A tryptophan, set in a helix among leucines, valines and phenylalanines, stands out at this site on an archaeal ArsR family transcriptional regulator. The binder is a helical minibinder of 85 residues. All structures and outcomes here are model predictions, and experiments might show something different.

Target sequence: MVVEEKFDPEIKKIESEIIEELLKYQIFSVRGEITSKILFYFITRKNLTQSGLQYLTGFSAGKISQELNDFLEFSLIKISKKSKPWIYTMESVVAETFSRAITLLKTNLKWEKKFLEIKEELKSNREELQQLNGYDEVKEFLEVNLMRFTGFKVVINLWEDLKKKYER

Starting binder: NKIEAELDDYIKIFAPFFPDVAELYDELTENHGFSLSKIKTPQDAYNVAVKYMKETDDEKKKLVIIKFEVLLLYYLDLKEELENQ

Predicted complex (target, then binder):
Amino acid sequence: MVVEEKFDPEIKKIESEIIEELLKYQIFSVRGEITSKILFYFITRKNLTQSGLQYLTGFSAGKISQELNDFLEFSLIKISKKSKPWIYTMESVVAETFSRAITLLKTNLKWEKKFLEIKEELKSNREELQQLNGYDEVKEFLEVNLMRFTGFKVVINLWEDLKKKYER
Amino acid sequence: NKIEAELDDYIKIFAPFFPDVAELYDELTENHGFSLSKIKTPQDAYNVAVKYMKETDDEKKKLVIIKFEVLLLYYLDLKEELENQ
Repeated sequence: MVVEEKFDPEIKKIESEIIEELLKYQIFSVRGEITSKILFYFITRKNLTQSGLQYLTGFSAGKISQELNDFLEFSLIKISKKSKPWIYTMESVVAETFSRAITLLKTNLKWEKKFLEIKEELKSNREELQQLNGYDEVKEFLEVNLMRFTGFKVVINLWEDLKKKYER
Repeated sequence: NKIEAELDDYIKIFAPFFPDVAELYDELTENHGFSLSKIKTPQDAYNVAVKYMKETDDEKKKLVIIKFEVLLLYYLDLKEELENQ
């Protein structure tokens, strides 16, 4: 069964408004409007044809083809040529991106158990240690890092859930 | 620069999920002298995160700062990979 691309005009309007808000942030506006809009539509829609992108963005076929070639070169999207029209996808790349970031966090979290052990050692020996130079600095260092580890766990949980939505 | 363009495009994958981090990035860049070009090592990302976490008592803002550190760590990890290809 061939699935027709159907873009509800009201949903398209809401979608374009969200994308315009994202473009207001400096971190997302560096490479220009055309590149950024096409990328954001891949995140919201996951599977697109060249004609679908022309309808959604209003950009010319030539500009869209140029940007798609750049995205393919960067491995940001994949192409399926099983039939026409060709389908471009980003879904697996989104999941891979979150997996990479989650791995970095889990590597840092391997230290949490040791930091908790040291915190308990400082507590158990407080009267002896609190009078020494550096005690307050070490205590603060442990507290800041334990807070970071708690935050990393929150982020991992959020990103694991998001990653699952982009996996097959 | 091709590497910079590729990094920029990959960072945008996070955009719909992290408007709070994007807002923090703009605030730090505009008002606190932050520059991504100064972040060269994981220690730099850590130092930035710790500095700003110490400036607030708001636990929600601390979480946004931690998300920002994670984005910086991802940026550095990907940059190193692309530079070694």

Each variant is compared with the parent, the best design up to that point. Substitutions are always in the binder.

Q: In helix 3, binder Y46 hydrogen-bonds to target N145 and lies against R148. Can you tell whether Y46M damages the interface?

A: It likely benefits binding instead, and this variant becomes the parent. M46 keeps the R148 contact without the hydrogen bond. A flexible, nonpolar chain may fit better along the arginine's aliphatic stem.

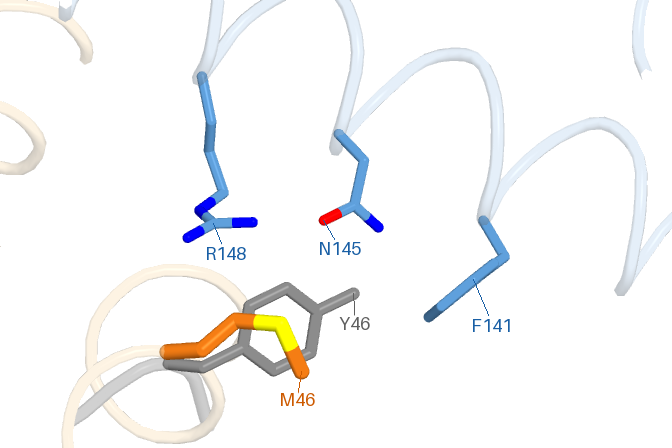
Y46M beside target F141, N145 and R148, with the old side chain gray, the new one orange and target residues blue. Each close-up shows one of several predicted models, with close polar atoms joined by dashes; some don't hold up in repeat predictions, and the text doesn't count them.

Q: Binder Y74, in helix 4, rests against target T97 and R100. What happens to binding with Y74H?

A: Binding probably deteriorates sharply, and the complex cannot be modelled reliably. The smaller, more polar histidine may cover this surface poorly.

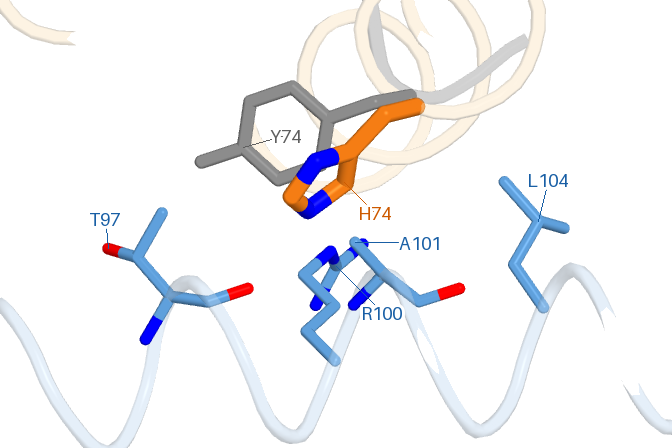
Y74H laid onto the parent's pose, near target T97, R100, A101 and L104.

Q: Binder A5, in helix 1, touches target R31 and F74, while binder K54 just grazes target E140. Is the A5M/K54R variant predicted to be the better binder?

A: No, it is predicted to be comparable, so the parent stays. M5 meets the same partners and R54 forms a salt bridge with E140. If that bridge is exposed to water, it may be worth little.

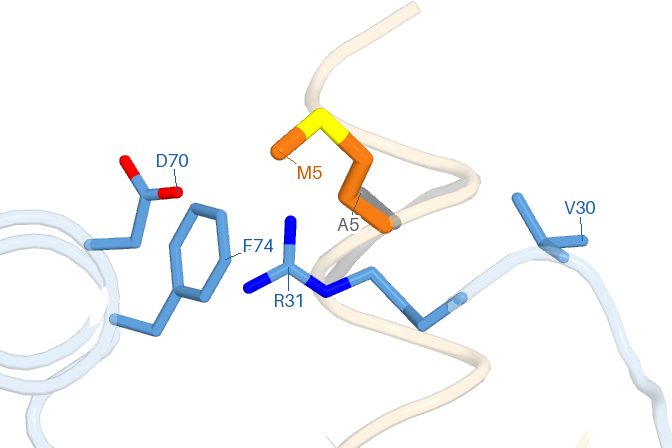
A5M near target V30, R31, D70 and F74.

Q: Binder P16, in helix 1, contacts target L22, F40 and I43, and binder E81 forms a salt bridge with target R100. Could P16F with E81D weaken the interaction?

A: Unlikely; the pair should strengthen it, and both substitutions are carried forward. D81 keeps the bridge, while F16 extends the proline's contacts to target I19, F28, S36 and L39. Filling this largely hydrophobic pocket is a plausible reason, though neither substitution is tested alone.

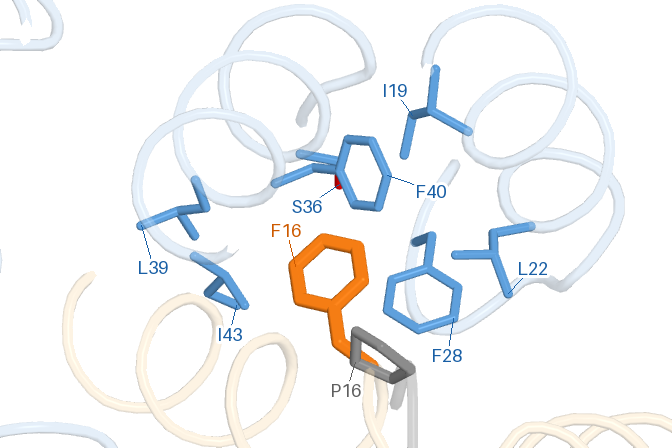
P16F among target I19, L22, F28, S36, L39, F40 and I43.

Q: Binder A5 now touches only target F74. Would you be able to say whether A5K harms the interface?

A: Binding likely holds, and the parent is unchanged. K5 keeps the F74 contact and forms salt bridges with target E67 and D70. The cost of taking those charges out of water may cancel the attraction.

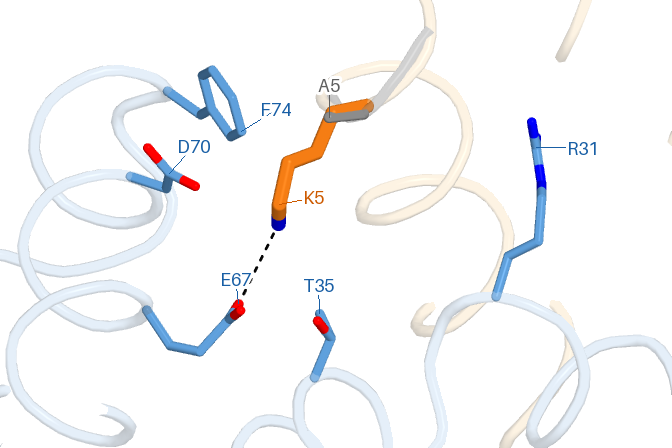
A5K near target R31, T35, E67, D70 and F74.

Q: Binder E4 skims target R31, binder F16 occupies the pocket around target L22, F40 and I43, and binder E23 touches target Y25. What happens to binding when the binder carries E4D, F16D and E23N?

A: Binding probably deteriorates severely, and no dependable binding mode emerges. A charge in the hydrophobic pocket makes F16D the chief suspect, but the three effects cannot be separated.

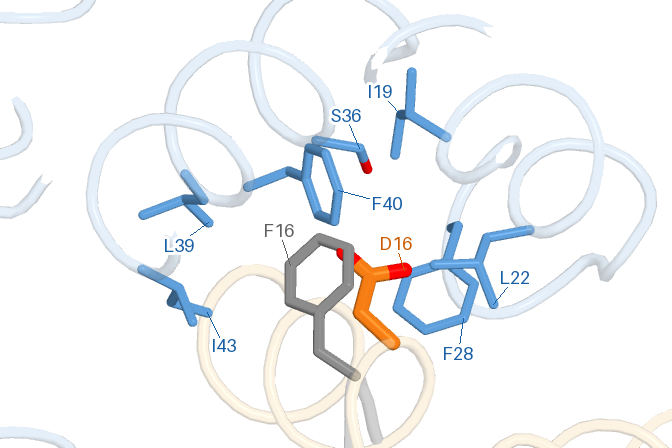
F16D laid onto the parent's pose, among target residues including L22, F28, F40 and I43.

Q: In helix 4, binder L63 touches target V154, and binder E69 pairs with target R148 while lying against F152. Is the L63I/E69R variant predicted to bind better?

A: No, it is predicted to be far worse, with the binder's placement uncertain. R69 would replace a salt bridge with repulsion from R148, although the differently branched I63 could also contribute.

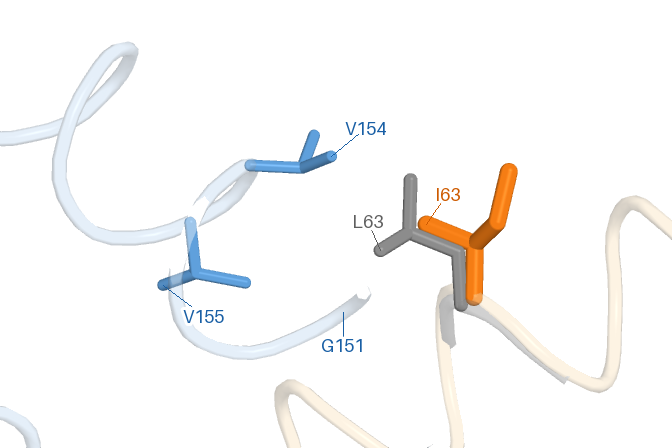
L63I laid onto the parent's pose, near target G151, V154 and V155.

Q: Binder F14, in helix 1, contacts target T97 and W159, and binder F16 sits in its pocket. Could F14L with F16P weaken the interaction?

A: Yes, it likely weakens it greatly. L14 touches target T97 and F98 but loses W159, and P16 reaches only F28, F40 and I43. Removing two aromatic rings probably leaves the hydrophobic surface underfilled.

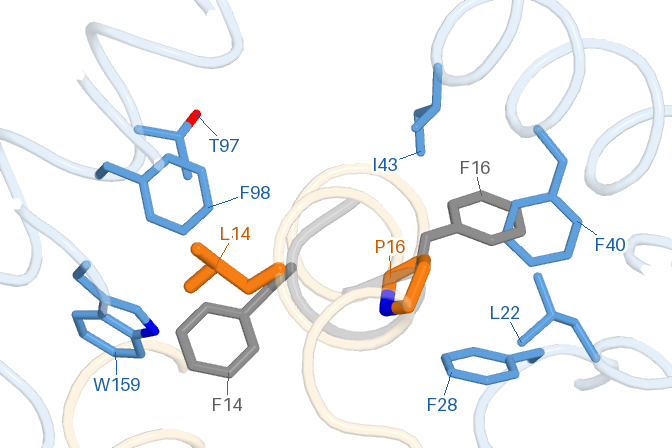
F16P and F14L with target L22, F28, F40, I43, T97, F98 and W159.

Q: Binder A15, in helix 1, nestles against target I27 and F28. Can you tell whether A15E damages the interface?

A: Yes, binding likely suffers badly, and the modelled complex becomes unreliable. Glutamate probably brings too much bulk and charge to a snug, nonpolar spot.

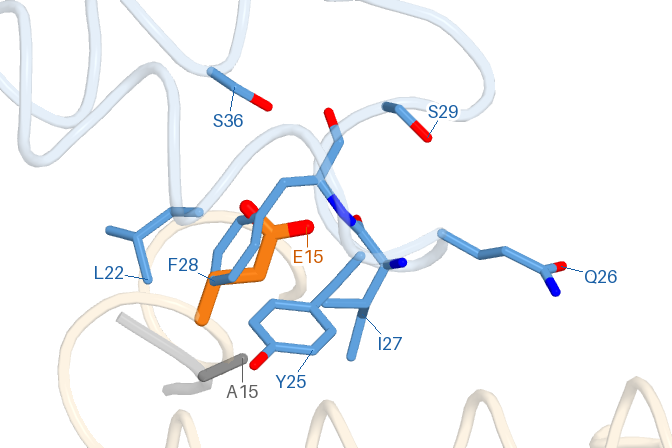
A15E laid onto the parent's pose, near target residues including L22, Y25, I27 and F28.

Q: Binder E6 lies against target F74, and binder E69 has its salt bridge with target R148. What happens to binding with E6D and E69Q?

A: Binding probably deteriorates steeply, leaving no trustworthy arrangement to inspect. Both variants that remove the acid at position 69 fare very poorly, suggesting that the bridge matters, though each carries a second substitution.

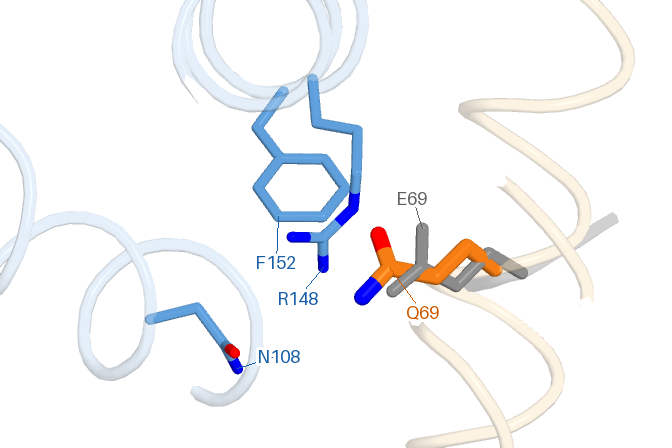
E69Q laid onto the parent's pose, near target N108, R148 and F152.

Q: Binder L28, in helix 2, makes no consistent contact with the target. Is the L28V variant predicted to be the better binder?

A: No, it is predicted to be comparable and is not kept. V28 also stays clear of the target, which probably explains the lack of effect.

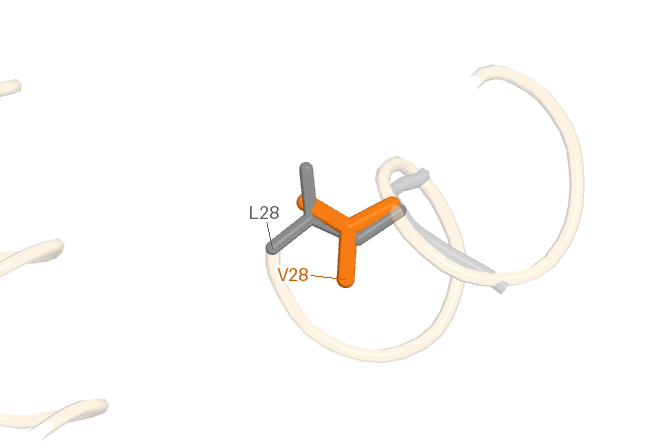
L28V, with no target residue close enough to be drawn.

Q: Binder Y10, in helix 1, hydrogen-bonds to the backbone of target F74 and touches L76 and V93, while binder F16 fills its pocket. Could Y10K with F16A weaken the interaction?

A: Yes, it likely does. K10 retains only target L76, and A16 only F40. Binder K12 gains hydrogen bonds to target S36 and the R31 backbone, but these apparently cannot make up for the lost contacts.

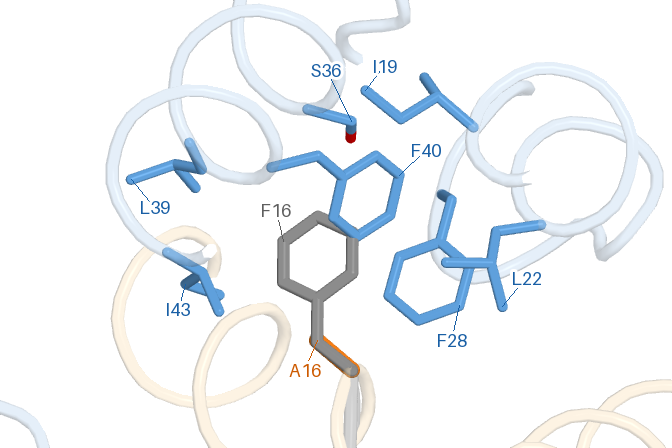
F16A among target I19, L22, F28, S36, L39, F40 and I43.

Q: Binder A5 touches target F74, binder K12 lies along target F28, S36 and L39, and binder V70 meets target L105 and W159. Would you be able to say whether A5K, K12M and V70G together damage the interface?

A: They likely benefit binding, and all three enter the parent. K5 touches target F74 and R31, despite the arginine's like charge. M12 keeps the lysine's partners and adds R31, while G70 hardly reaches L105 and W159.

A5K alone made little difference, so the gain probably involves the other two. Uncharged methionine may suit a mostly nonpolar patch beside an arginine better than lysine does. The contacts suggest no benefit from glycine.

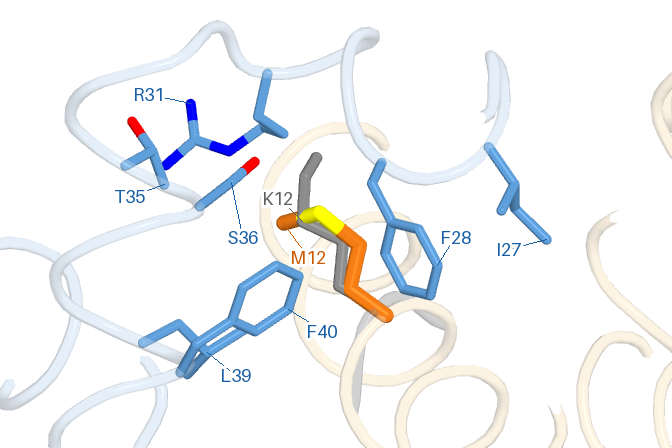
K12M near target I27, F28, R31, T35, S36, L39 and F40.

Q: Binder F17, in helix 1, contacts target I43, V94, F98, L162 and Y166. Binder A22 touches target Y25, and binder M46 touches target R148. What happens to binding with F17L, A22M and M46W?

A: Binding probably deteriorates. L17 loses target I43 and L162, although M22 adds I27 and W46 adds F115 and a hydrogen bond to N145. The smaller residue at 17 may be responsible, or position 46 may again fare less well with a large ring.

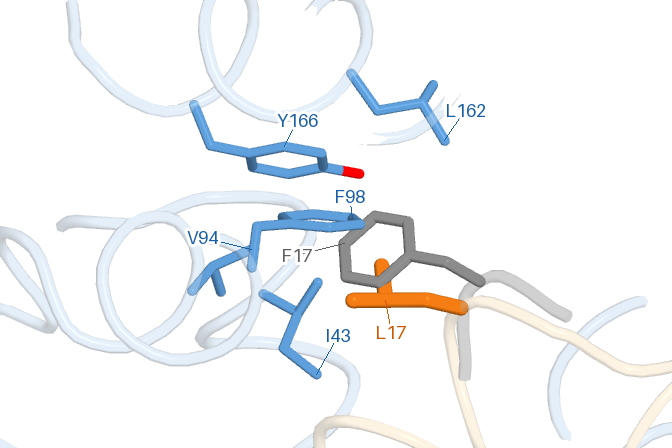
F17L among target I43, V94, F98, L162 and Y166.

Q: Binder D26, in helix 2, touches target Y25 and Q26 and hydrogen-bonds to the Q26 backbone. Is the D26N variant predicted to bind better?

A: No, it is predicted to be comparable, and the parent stands. N26 makes the same contacts, hydrogen bond included, so the charge seems dispensable.

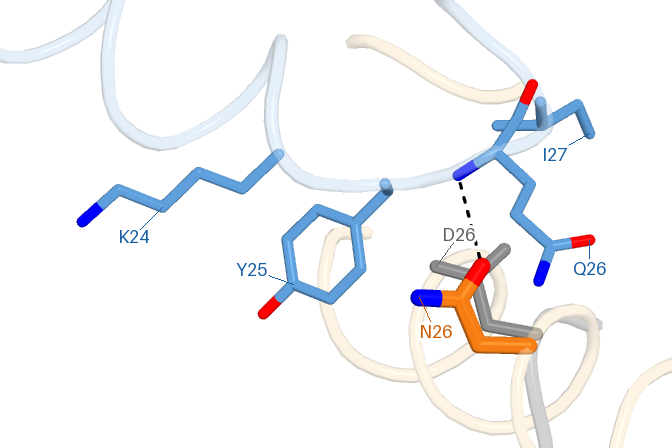
D26N beside target K24, Y25, Q26 and I27.

Q: Binder K67, in helix 4, lies against target V155 and W159. Could K67E weaken the interaction?

A: Unlikely; it should stay similar, and the substitution is not kept. E67 touches the same residues, suggesting that the side chain's carbon stem matters more than the sign of its charge.

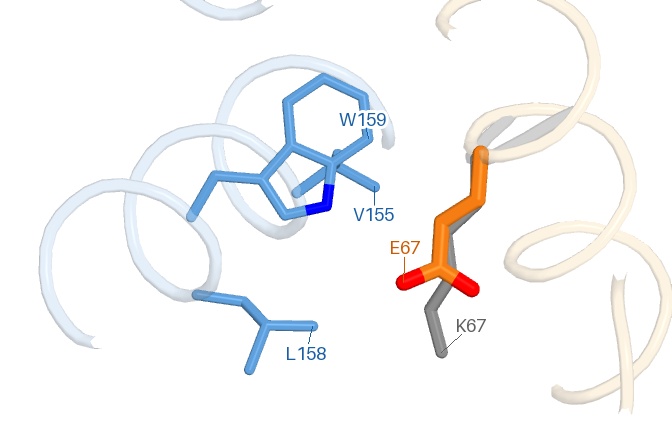
K67E near target V155, L158 and W159.

Q: Binder Y10 still bonds to the backbone of target F74 and touches L76 and V93, while binder Y25 rests on target I27. Can you tell whether Y10H with Y25R damages the interface?

A: Binding likely holds, with no change of parent. R25 keeps target I27, and H10 keeps only L76. The tyrosine's hydrogen bond therefore looks expendable, which points toward F16A as the larger problem in the earlier Y10K/F16A variant.

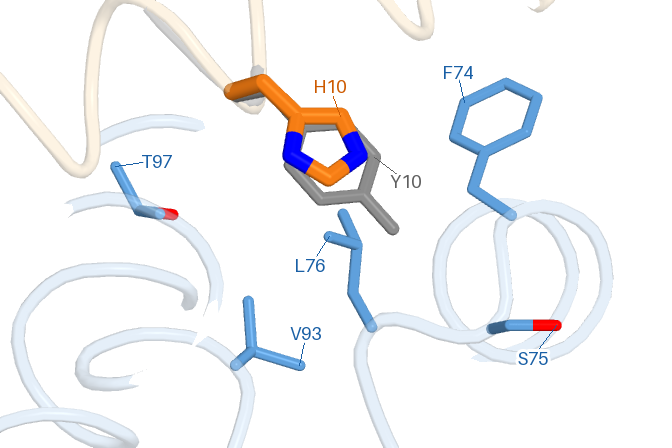
Y10H near target F74, S75, L76, V93 and T97.

Q: Binder M46 touches target R148, and binder I66, in helix 4, sits against target R148, G151, F152 and V155. What happens to binding with M46D and I66Q?

A: Binding probably deteriorates. D46 forms a salt bridge with target R148, and Q66 hydrogen-bonds to the backbone of M147 and R148 but loses V155. The polar bonds apparently fail to repay the loss of two hydrophobic side chains, though either substitution could dominate.

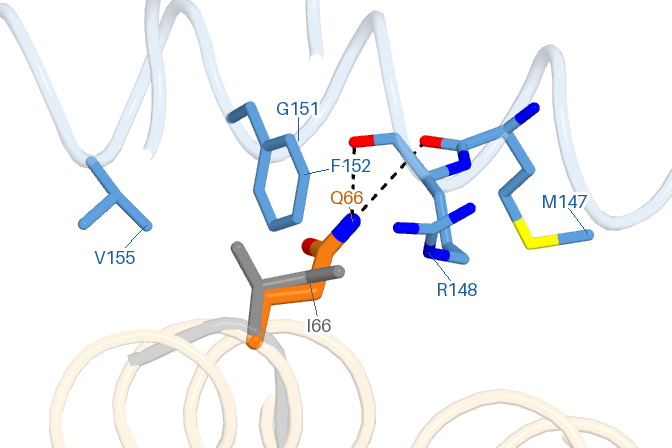
I66Q near target M147, R148, G151, F152 and V155.

The best design overall carries A5K, K12M, P16F, Y46M, V70G and E81D. It is predicted to bind far better than the starting design, and its interface is modelled with confidence.

Final binder: NKIEKELDDYIMIFAFFFPDVAELYDELTENHGFSLSKIKTPQDAMNVAVKYMKETDDEKKKLVIIKFEGLLLYYLDLKEDLENQ

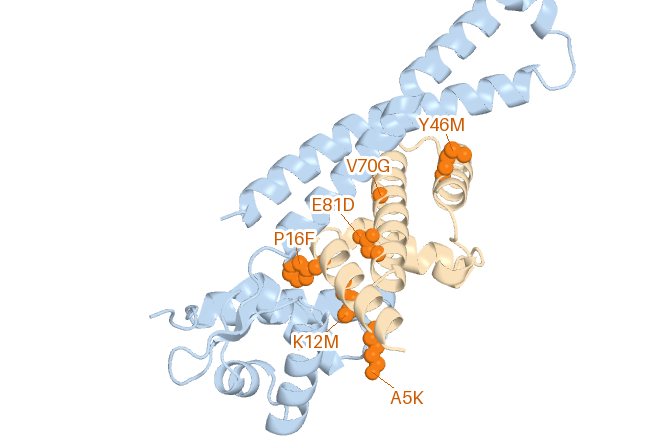
The final complex, with the target pale blue, the binder pale orange and the side chains that differ from the start as orange spheres.

The predictions favor a hydrophobic face on binder helix 1. This means F16 against target L22, F40 and I43, F14 toward target W159, and F17 toward target F98 and L162. Alongside them go a small A15 against target I27 and F28 and, probably, an uncharged M12. Elsewhere they favor binder Y74 over target T97 and R100, nonpolar M46 and I66 around target R148, and an acid at 69 to pair with that arginine. Binder D81 keeps a similar pairing with target R100. Only the preferences at 15, 46 and 74 have support from single substitutions.

Binder positions 5, 10, 25, 26, 28, 54 and 67 tolerate some change. The predictions argue against putting charge at 15 or 16, shrinking the aromatics at 14, 16, 17 or 74, removing the acid at 69, and trading hydrophobic contact for extra hydrogen bonds or salt bridges.